How can a small binder grip a protein surface where charged and oily groups sit side by side? That was the problem posed by subunit F of an archaeal A-type ATP synthase, whose strands, helices and loops mix carboxylates and basic groups with hydrophobic side chains.

The target sequence was: MAGMEIVAIGDRDTVIGFKLAGVSSAFEVDDPESAKRILKDVFQMQNVGVVIITEKLADQIRAFIERLTESADLPILIEVPDKTGPKGGPDPIQALIKKAVGIEIKI

The starting binder was this nanobody: QVQLVEYGGGSVQAGGYLRLSCVASGSISSFNLMGWYRQAPGKERELVASILSGGSTSYADSVKGRFTISRDNAKNTVYLQMNSLKPEDTAVYYCAAYGIGSSDYDYWGQGTQVTVSS

The predicted pose of the binder on its target:
């Protein structure tokens, strides 16, 4: 099987950061209803291994996320801070991606 | 102001094939998710297939193994190859793309009729 796809969902700055880090599908989303629709479709896809979503959006749809991930199957959902983070710079995002997809990932 | 136009519909006998095209008036490279929906008479519109910009796909159970979705960003076109067609596949097929930022900006084509006779 080809490598698993990573999907990111968040505000503009977060999306730019993940695209720079190599995430193939990064959705700029401002509202919880759009986030729910994207998550629902993406969670049905066979080759998506990781979904990254900003904490701000995730907090607005917590119950939906819990239902969506209830069986603990792929994809793995990871929440990240959606702004700020000046004290981490770009390294925290790369660290989160490595942690989300495992230490052994060379891709 | 993206417009989506479907092509390739028509009538075929069961067991036949058709290839649908969805041509966008603007670049589709900005759409992370595009797909095909269908609506048979008296039924609700259903998702048939979808594709992420990274190539991951999803299919309705009823079409798995028979239909293939693909996209060509250089031509601003999304395809649906439909093989081993059944009378149950008869419907109007719609191309769709998720807009950036809000569901209020989702884009839909006008639809193309597919009729499969036994």
């Amino acid at each position: 099987m080809a490598g698993m796809e990573i999907v990111a969902i968040g505000d503009r700055d977060t999306v730019i950061g993940f695209k720079l880090a190599g995430v193939s599908s990064a959705f700029e989303v401002d509202d919880p209803e759009s986030a729910k629709r994207i998550l629902k479709d993406v969670f049905q896809m066979q080759n998506v291994g990781v979904v990254i979503i900003t904490e701000k959006l995730a907090d607005q749809i917590r119950a939906f996320i819990e239902r969506l991930t209830e069986s603990a199957d792929l994809p793995i959902l990871i929440e990240v801070p959606d702004k700020t983070g000046p004290k981490g710079g770009p390294d925290p995002i790369q660290a989160l991606i490595k942690k989300a997809v495992g230490i052994e990932i060379k891709i | 102001q993206v417009q989506l136009v479907e092509y390739g519909g028509g009538s075929v006998q069961a067991g036949g094939y058709l290839r649908l095209s969805c041509v966008a008036s603007g670049s589709i490279s900005s759409f992370n998710l595009m797909g095909w929906y269908r609506q048979a008479p008296g039924k609700e519109r259903e998702l048939v297939a979808s594709i992420l910009s990274g190539g991951s796909t999803s299919y309705a159970d009823s079409v798995k193994g028979r239909f293939t979705i693909s996209r060509d960003n250089a031509k601003n076109t999304v395809y649906l190859q439909m093989n081993s067609l059944k009378p149950e596949d008869t419907a109007v097929y719609y191309c769709a793309a998720y807009g950036i930022g809000s569901s209020d900006y989702d884009y839909w084509g006008q639809g193309t009729q597919v009729t499969v006779s036994s």

Numbering runs sequentially along each chain, not by an antibody scheme. Every structure was computed, and every effect came from comparing predicted interfaces rather than from measurement.

Initially, the binder's CDR1 lay against target Phe27, CDR2 reached from target Glu5 to Met45, and CDR3 touched target Ser34. Each round made substitutions in the running best binder.

In round one, scoring Leu52Ala/Ser53His/Ser103Gln suggested far poorer binding. Binder Leu52 had rested against target Glu5, Phe27 and Met45, and both serines had made hydrogen bonds. The variant could not be placed reliably, so lost packing was only a possible cause.

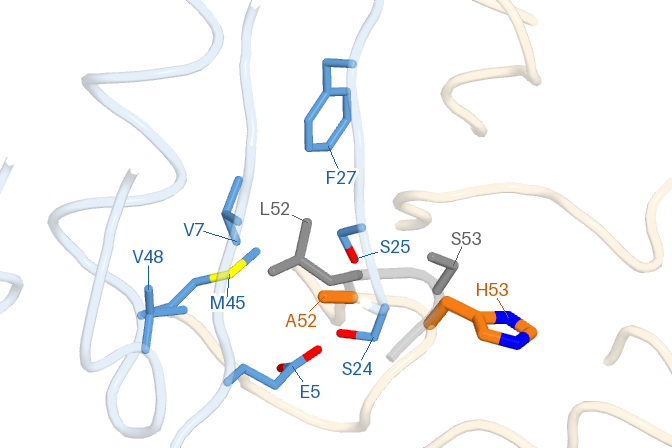
Leu52Ala/Ser53His near target Glu5, Ser25, Phe27 and Met45, with old side chains gray, new ones orange and target residues blue. In every panel, a dashed line is a polar contact in that particular model; some don't hold up in repeat predictions, and the text doesn't count them.

In round two, there was reason to expect that Leu33Asn/Ser50Arg/Ser56His/Ser58Leu made binding far weaker. The original residues had contacted target Phe27, Asp41, Glu5 and Met45. No dependable pose emerged to show which change mattered.

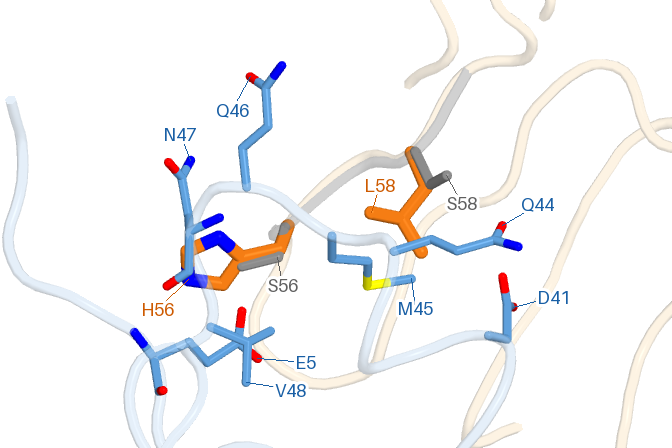
Ser56His/Ser58Leu, laid onto the earlier pose, near target Glu5, Asp41 and Met45.

All told, round three's Gly54Asp/Ser58Gly variant was predicted to bind far more weakly. The backbone of binder Gly54 had hydrogen-bonded to target Glu5, while binder Ser58 had touched target Met45. A carboxylate beside that glutamate might have been repelled, though the new geometry was uncertain.

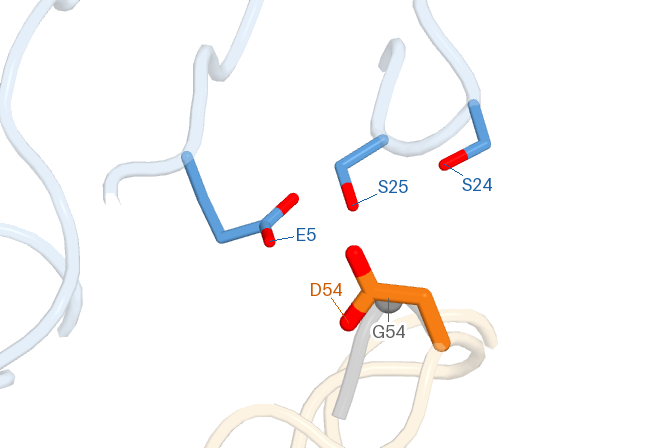
Gly54Asp beside target Glu5, Ser24 and Ser25.

In round four, the binder bearing Leu33Trp/Ser50Thr/Ser53Arg was expected to engage the target less tightly than the running best. These positions had met target Phe27, Asp41 and the Ser24–Ser25 pair, respectively. All three grew, so crowding was plausible, but there was no trustworthy pose to confirm it.

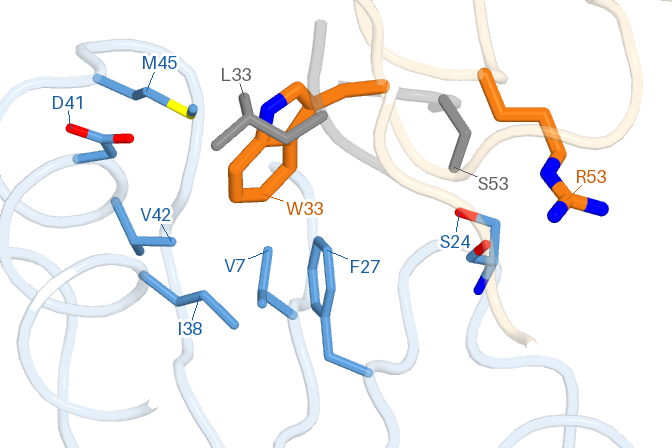
Leu33Trp/Ser53Arg with target Ser24, Phe27 and Ile38.

As a result of Asn32Trp/Ser53Asn/Gly54Glu/Ser56Tyr in round five, much predicted affinity was lost. Each replaced residue had made hydrogen bonds, to target Glu5 or the stretch from Ser24 to Ala26. Placement became unreliable, and an acid at binder position 54 was again one suspect.

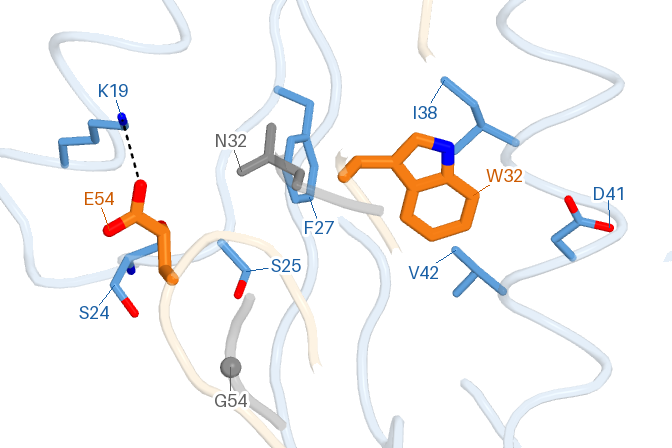
Asn32Trp/Gly54Glu with target Ser24, Ser25 and Phe27.

For predicted binding, round six's Asn32Leu/Ser53Pro was beneficial, and both substitutions were carried forward. Binder Leu32 gave up a hydrogen bond to the target Ala26 backbone and only grazed Phe27. Binder Pro53 traded hydrogen bonds for packing against target Ser24, Ser25 and Phe27. Its ring may also have stiffened CDR2, but neither change was tested alone.

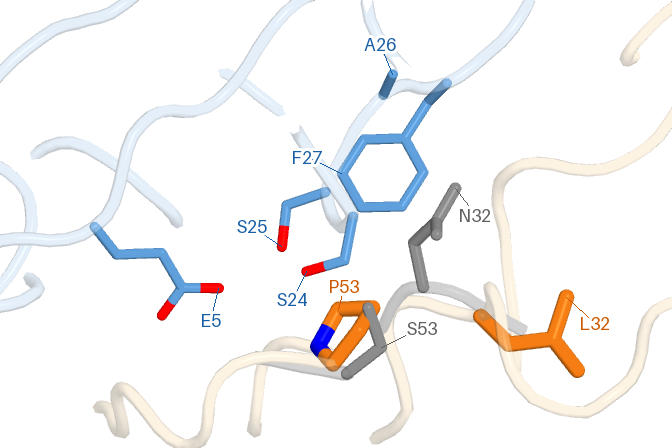
Asn32Leu/Ser53Pro along target Ser24, Ser25, Ala26 and Phe27.

Scoring Ser50Lys/Ser56Gly/Ser58Arg/Ser102Gly in round seven suggested better binding, making this the running best. Binder Lys50 and Arg58 both formed salt bridges with target Asp41 and leaned on Met45. Binder Gly56 retained only the backbone hydrogen bond to target Glu5, and binder Gly102 made glancing contacts. Elsewhere, the backbones of binder Gly54 and Thr57 gained bonds to target Ser25 and Gln46, while binder Tyr98 left target Ile38.

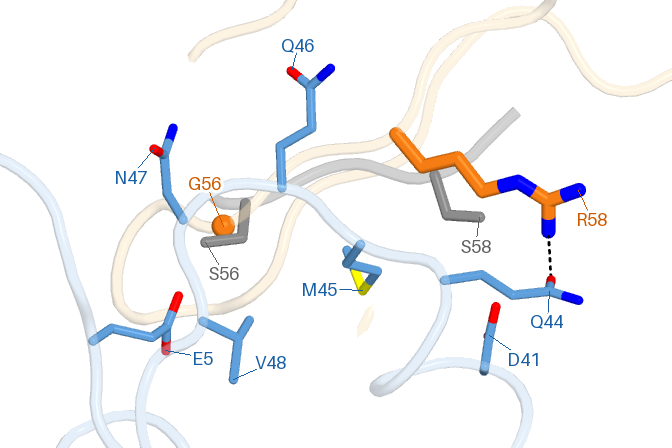
Ser56Gly/Ser58Arg with target Glu5, Asp41, Gln44 and Met45.

Round eight gave reason to expect that Thr57Ile/Gly102Ser left binding about the same, and it was not kept. Binder Ile57 preserved the backbone pairing with target Gln46, and binder Ser102 gained a backbone hydrogen bond to target Arg37. That gain was perhaps offset by binder Arg58 losing its salt bridge to target Asp41.

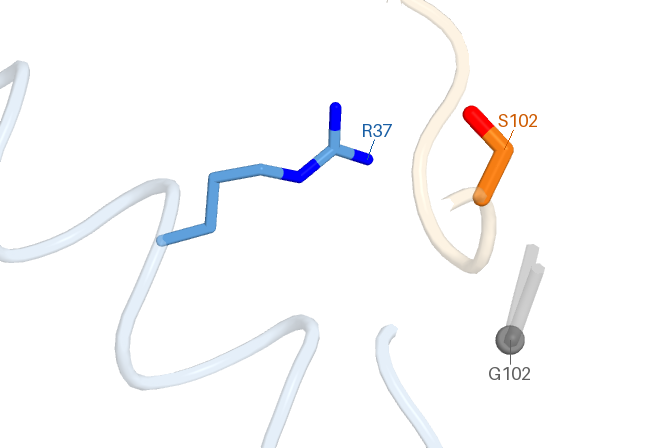
Gly102Ser near target Arg37, with the old binder laid onto the new pose.

On balance, round nine's Phe31Trp/Leu52Met/Thr57Tyr/Gly101Ala variant was modelled to bind about as well as the running best, which stayed. Binder Met52 additionally reached target Val7, binder Tyr57 lay against target Gln46 and Asn47, and the binder Ala101 backbone bonded to target Ser34. However, binder Trp31 found no lasting partner, and the salt bridge from binder Arg58 disappeared.

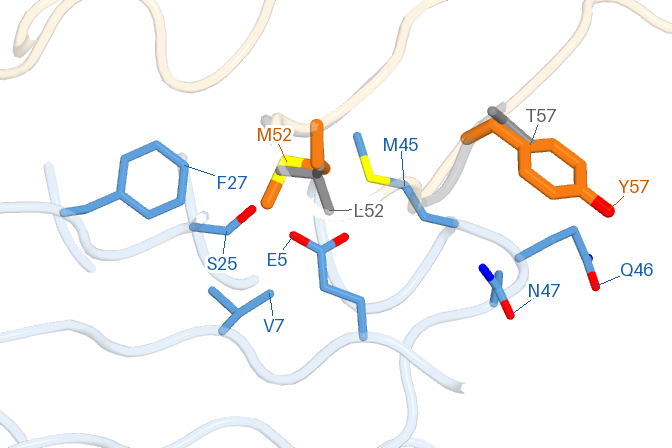
Leu52Met/Thr57Tyr with target Val7, Phe27, Gln46 and Asn47.

In round ten, the binder bearing Leu52Phe/Pro53Arg/Gly102Pro/Asp104Tyr was predicted to hold the target far less tightly than the running best. It altered two CDR2 residues lying on target Phe27 and removed the carboxylate paired with target Arg37. Either could have hurt, but the complex was too uncertain to tell.

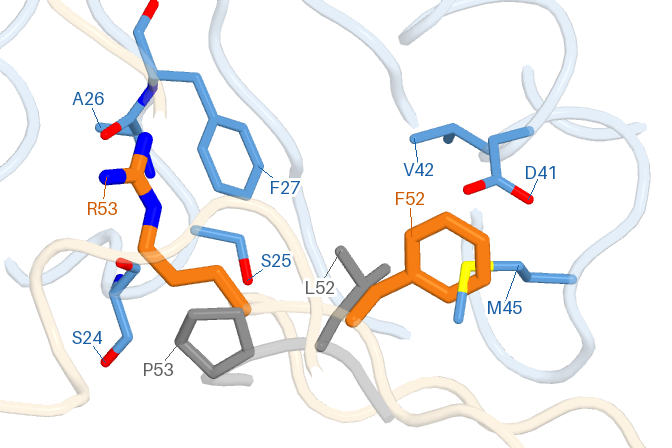
Leu52Phe/Pro53Arg, laid onto the earlier pose, near target Ser25, Phe27 and Met45.

With Leu32Asn/Lys50Ser/Thr57Ile/Gly102Ser in round eleven, predicted affinity was gained, and all four were kept. Binder Asn32 recovered its hydrogen bond to target Ala26 and its contact with Phe27, while binder Ser50 surrendered the salt bridge to target Asp41. Binder Tyr98 also settled against target Phe27. Since the other two substitutions had together been neutral in round eight, the reversions at 32 and 50 probably supplied the gain.

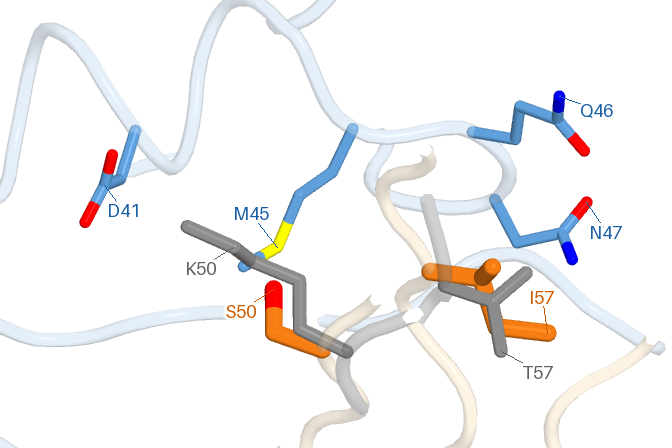
Thr57Ile/Lys50Ser with target Asp41, Met45 and Gln46.

For computed binding, round twelve's Asn32Ser/Gly101Arg was highly detrimental. Binder Ser32 no longer reached target Ala26 or Phe27. Binder Arg101 lay against target Glu28 but brought its positive charge close to target Arg12, suggesting repulsion. CDR3 gained backbone bonds to target Glu28 while losing its hydrogen bond and salt bridge to Arg37.

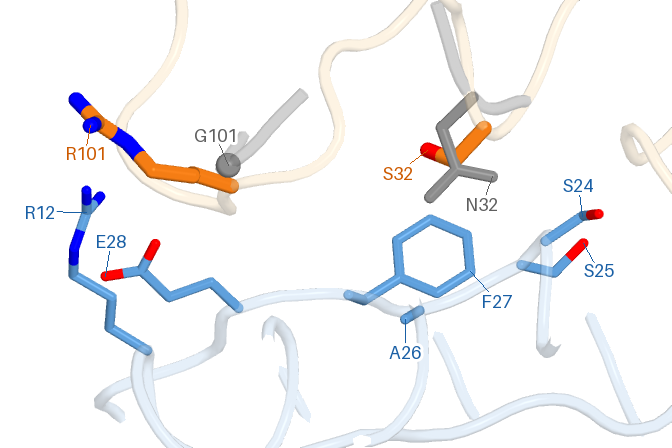
Asn32Ser/Gly101Arg with target Arg12, Ala26, Phe27 and Glu28.

Scoring Leu33Trp/Gly56Asn/Tyr98Gly in round thirteen suggested much poorer binding. Binder Leu33 and Tyr98 had both contacted target Phe27, and the binder Gly56 backbone had bonded to target Glu5. Without a credible new pose, the cause remained unresolved.

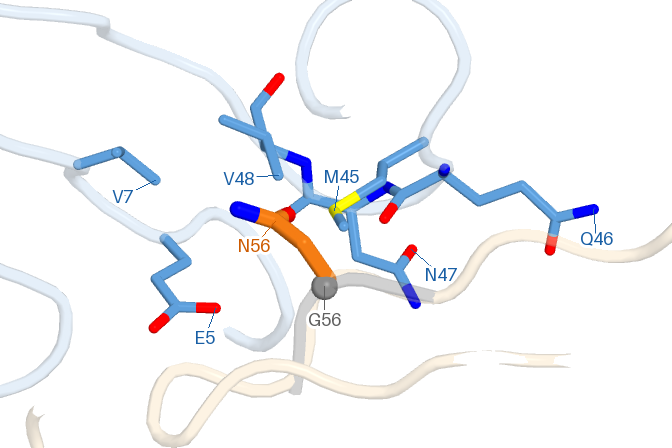
Gly56Asn near target Glu5, Met45 and Asn47.

In round fourteen, Leu33Ile/Leu52Ile/Tyr59Asn/Gly101Phe could be expected to make binding far weaker. Both isoleucines still met target Phe27, binder Asn59 only brushed target Gln46, and binder Phe101 rested on target Glu28. Binder Tyr98 and Ser103 lost their respective links to target Phe27 and Arg37, but these changes hardly explained so large a drop.

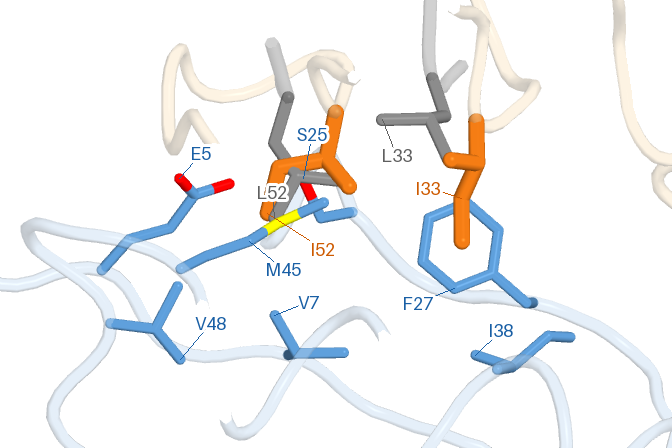
Leu52Ile/Leu33Ile with target Phe27, Ile38 and Met45.

All told, round fifteen's Leu52Phe/Arg58Asn/Ser103Gly/Asp104Glu variant was computed to bind far more weakly. Binder Arg58 had paired with target Asp41, and binder Ser103 and Asp104 had held target Arg37. As in round ten, changing positions 52 and 104 among others left no convincing pose.

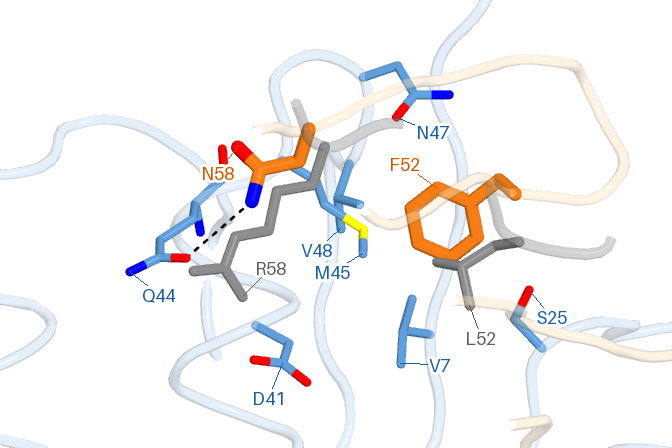
Leu52Phe/Arg58Asn with target Val7, Asp41, Gln44 and Met45.

In round sixteen, the binder bearing Arg58Ser/Tyr98Ala/Gly101Leu was predicted to engage the target more tightly than the running best, and replaced it. Where glycine had skimmed target Glu28, binder Leu101 nestled among target Arg12, Val15, Ile16, Ala26 and Glu28, pairing backbones with the last. Binder Ser58 lost the salt bridge to target Asp41, and binder Ala98 left target Phe27, which binder Ser103 now touched. Burying the leucine seemed the likeliest source of the gain, although it was never isolated.

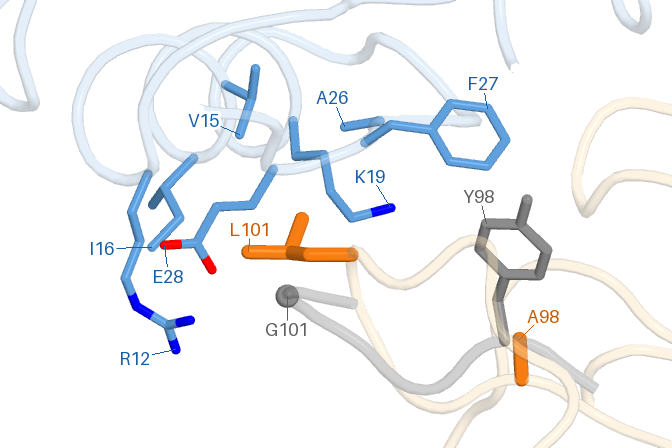
Gly101Leu/Tyr98Ala with target Arg12, Val15, Ile16, Phe27 and Glu28.

As a result of Pro53Ser/Gly56Ser in round seventeen, predicted affinity fell steeply. The serines restored hydrogen bonds to target Ser24, Ser25 and Glu5, yet binder Leu33, Leu52 and Gly55 lost contacts with target Phe27, Ser25 and Glu5, respectively. Proline and glycine may have supported a loop shape worth more than those extra bonds.

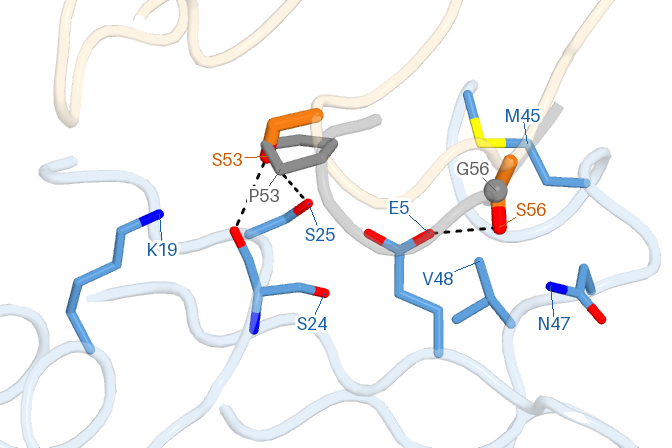
Gly56Ser/Pro53Ser with target Glu5, Ser24, Ser25 and Met45.

The best design overall came from round sixteen. It differed from the start by Ser53Pro/Ser56Gly/Thr57Ile/Tyr98Ala/Gly101Leu and was predicted to bind far better, with a confidently modelled interface.

Its sequence was: QVQLVEYGGGSVQAGGYLRLSCVASGSISSFNLMGWYRQAPGKERELVASILPGGGISYADSVKGRFTISRDNAKNTVYLQMNSLKPEDTAVYYCAAAGILSSDYDYWGQGTQVTVSS

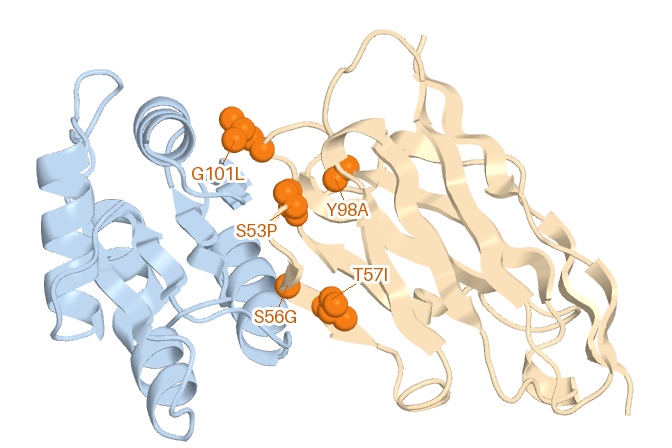
The whole final complex, with the target pale blue, the binder pale orange and side chains differing from the start as orange spheres.

What, then, did this target want? In the binder's CDR1, the predictions favored Asn32 bonding to the target Ala26 backbone and Leu33 against target Phe27. In CDR2, they favored Leu52 on target Phe27 and Met45, with methionine apparently tolerated, followed by Pro53 and glycines at 54 to 56 offering their backbone to target Glu5. Binder position 57 paired with target Gln46 through its backbone and accepted varied side chains. In CDR3, they favored leucine at 101 against target Val15 and Ile16, with binder Ser103 and Asp104 holding target Arg37. Salt bridges to target Asp41 appeared dispensable.

Because substitutions came in groups, the warnings were less certain. The predictions disfavored binders carrying an acid at 54, tryptophan at 33, phenylalanine at 52, or arginine or phenylalanine at 101, as well as trading Pro53 and Gly56 together for hydrogen-bonding serines.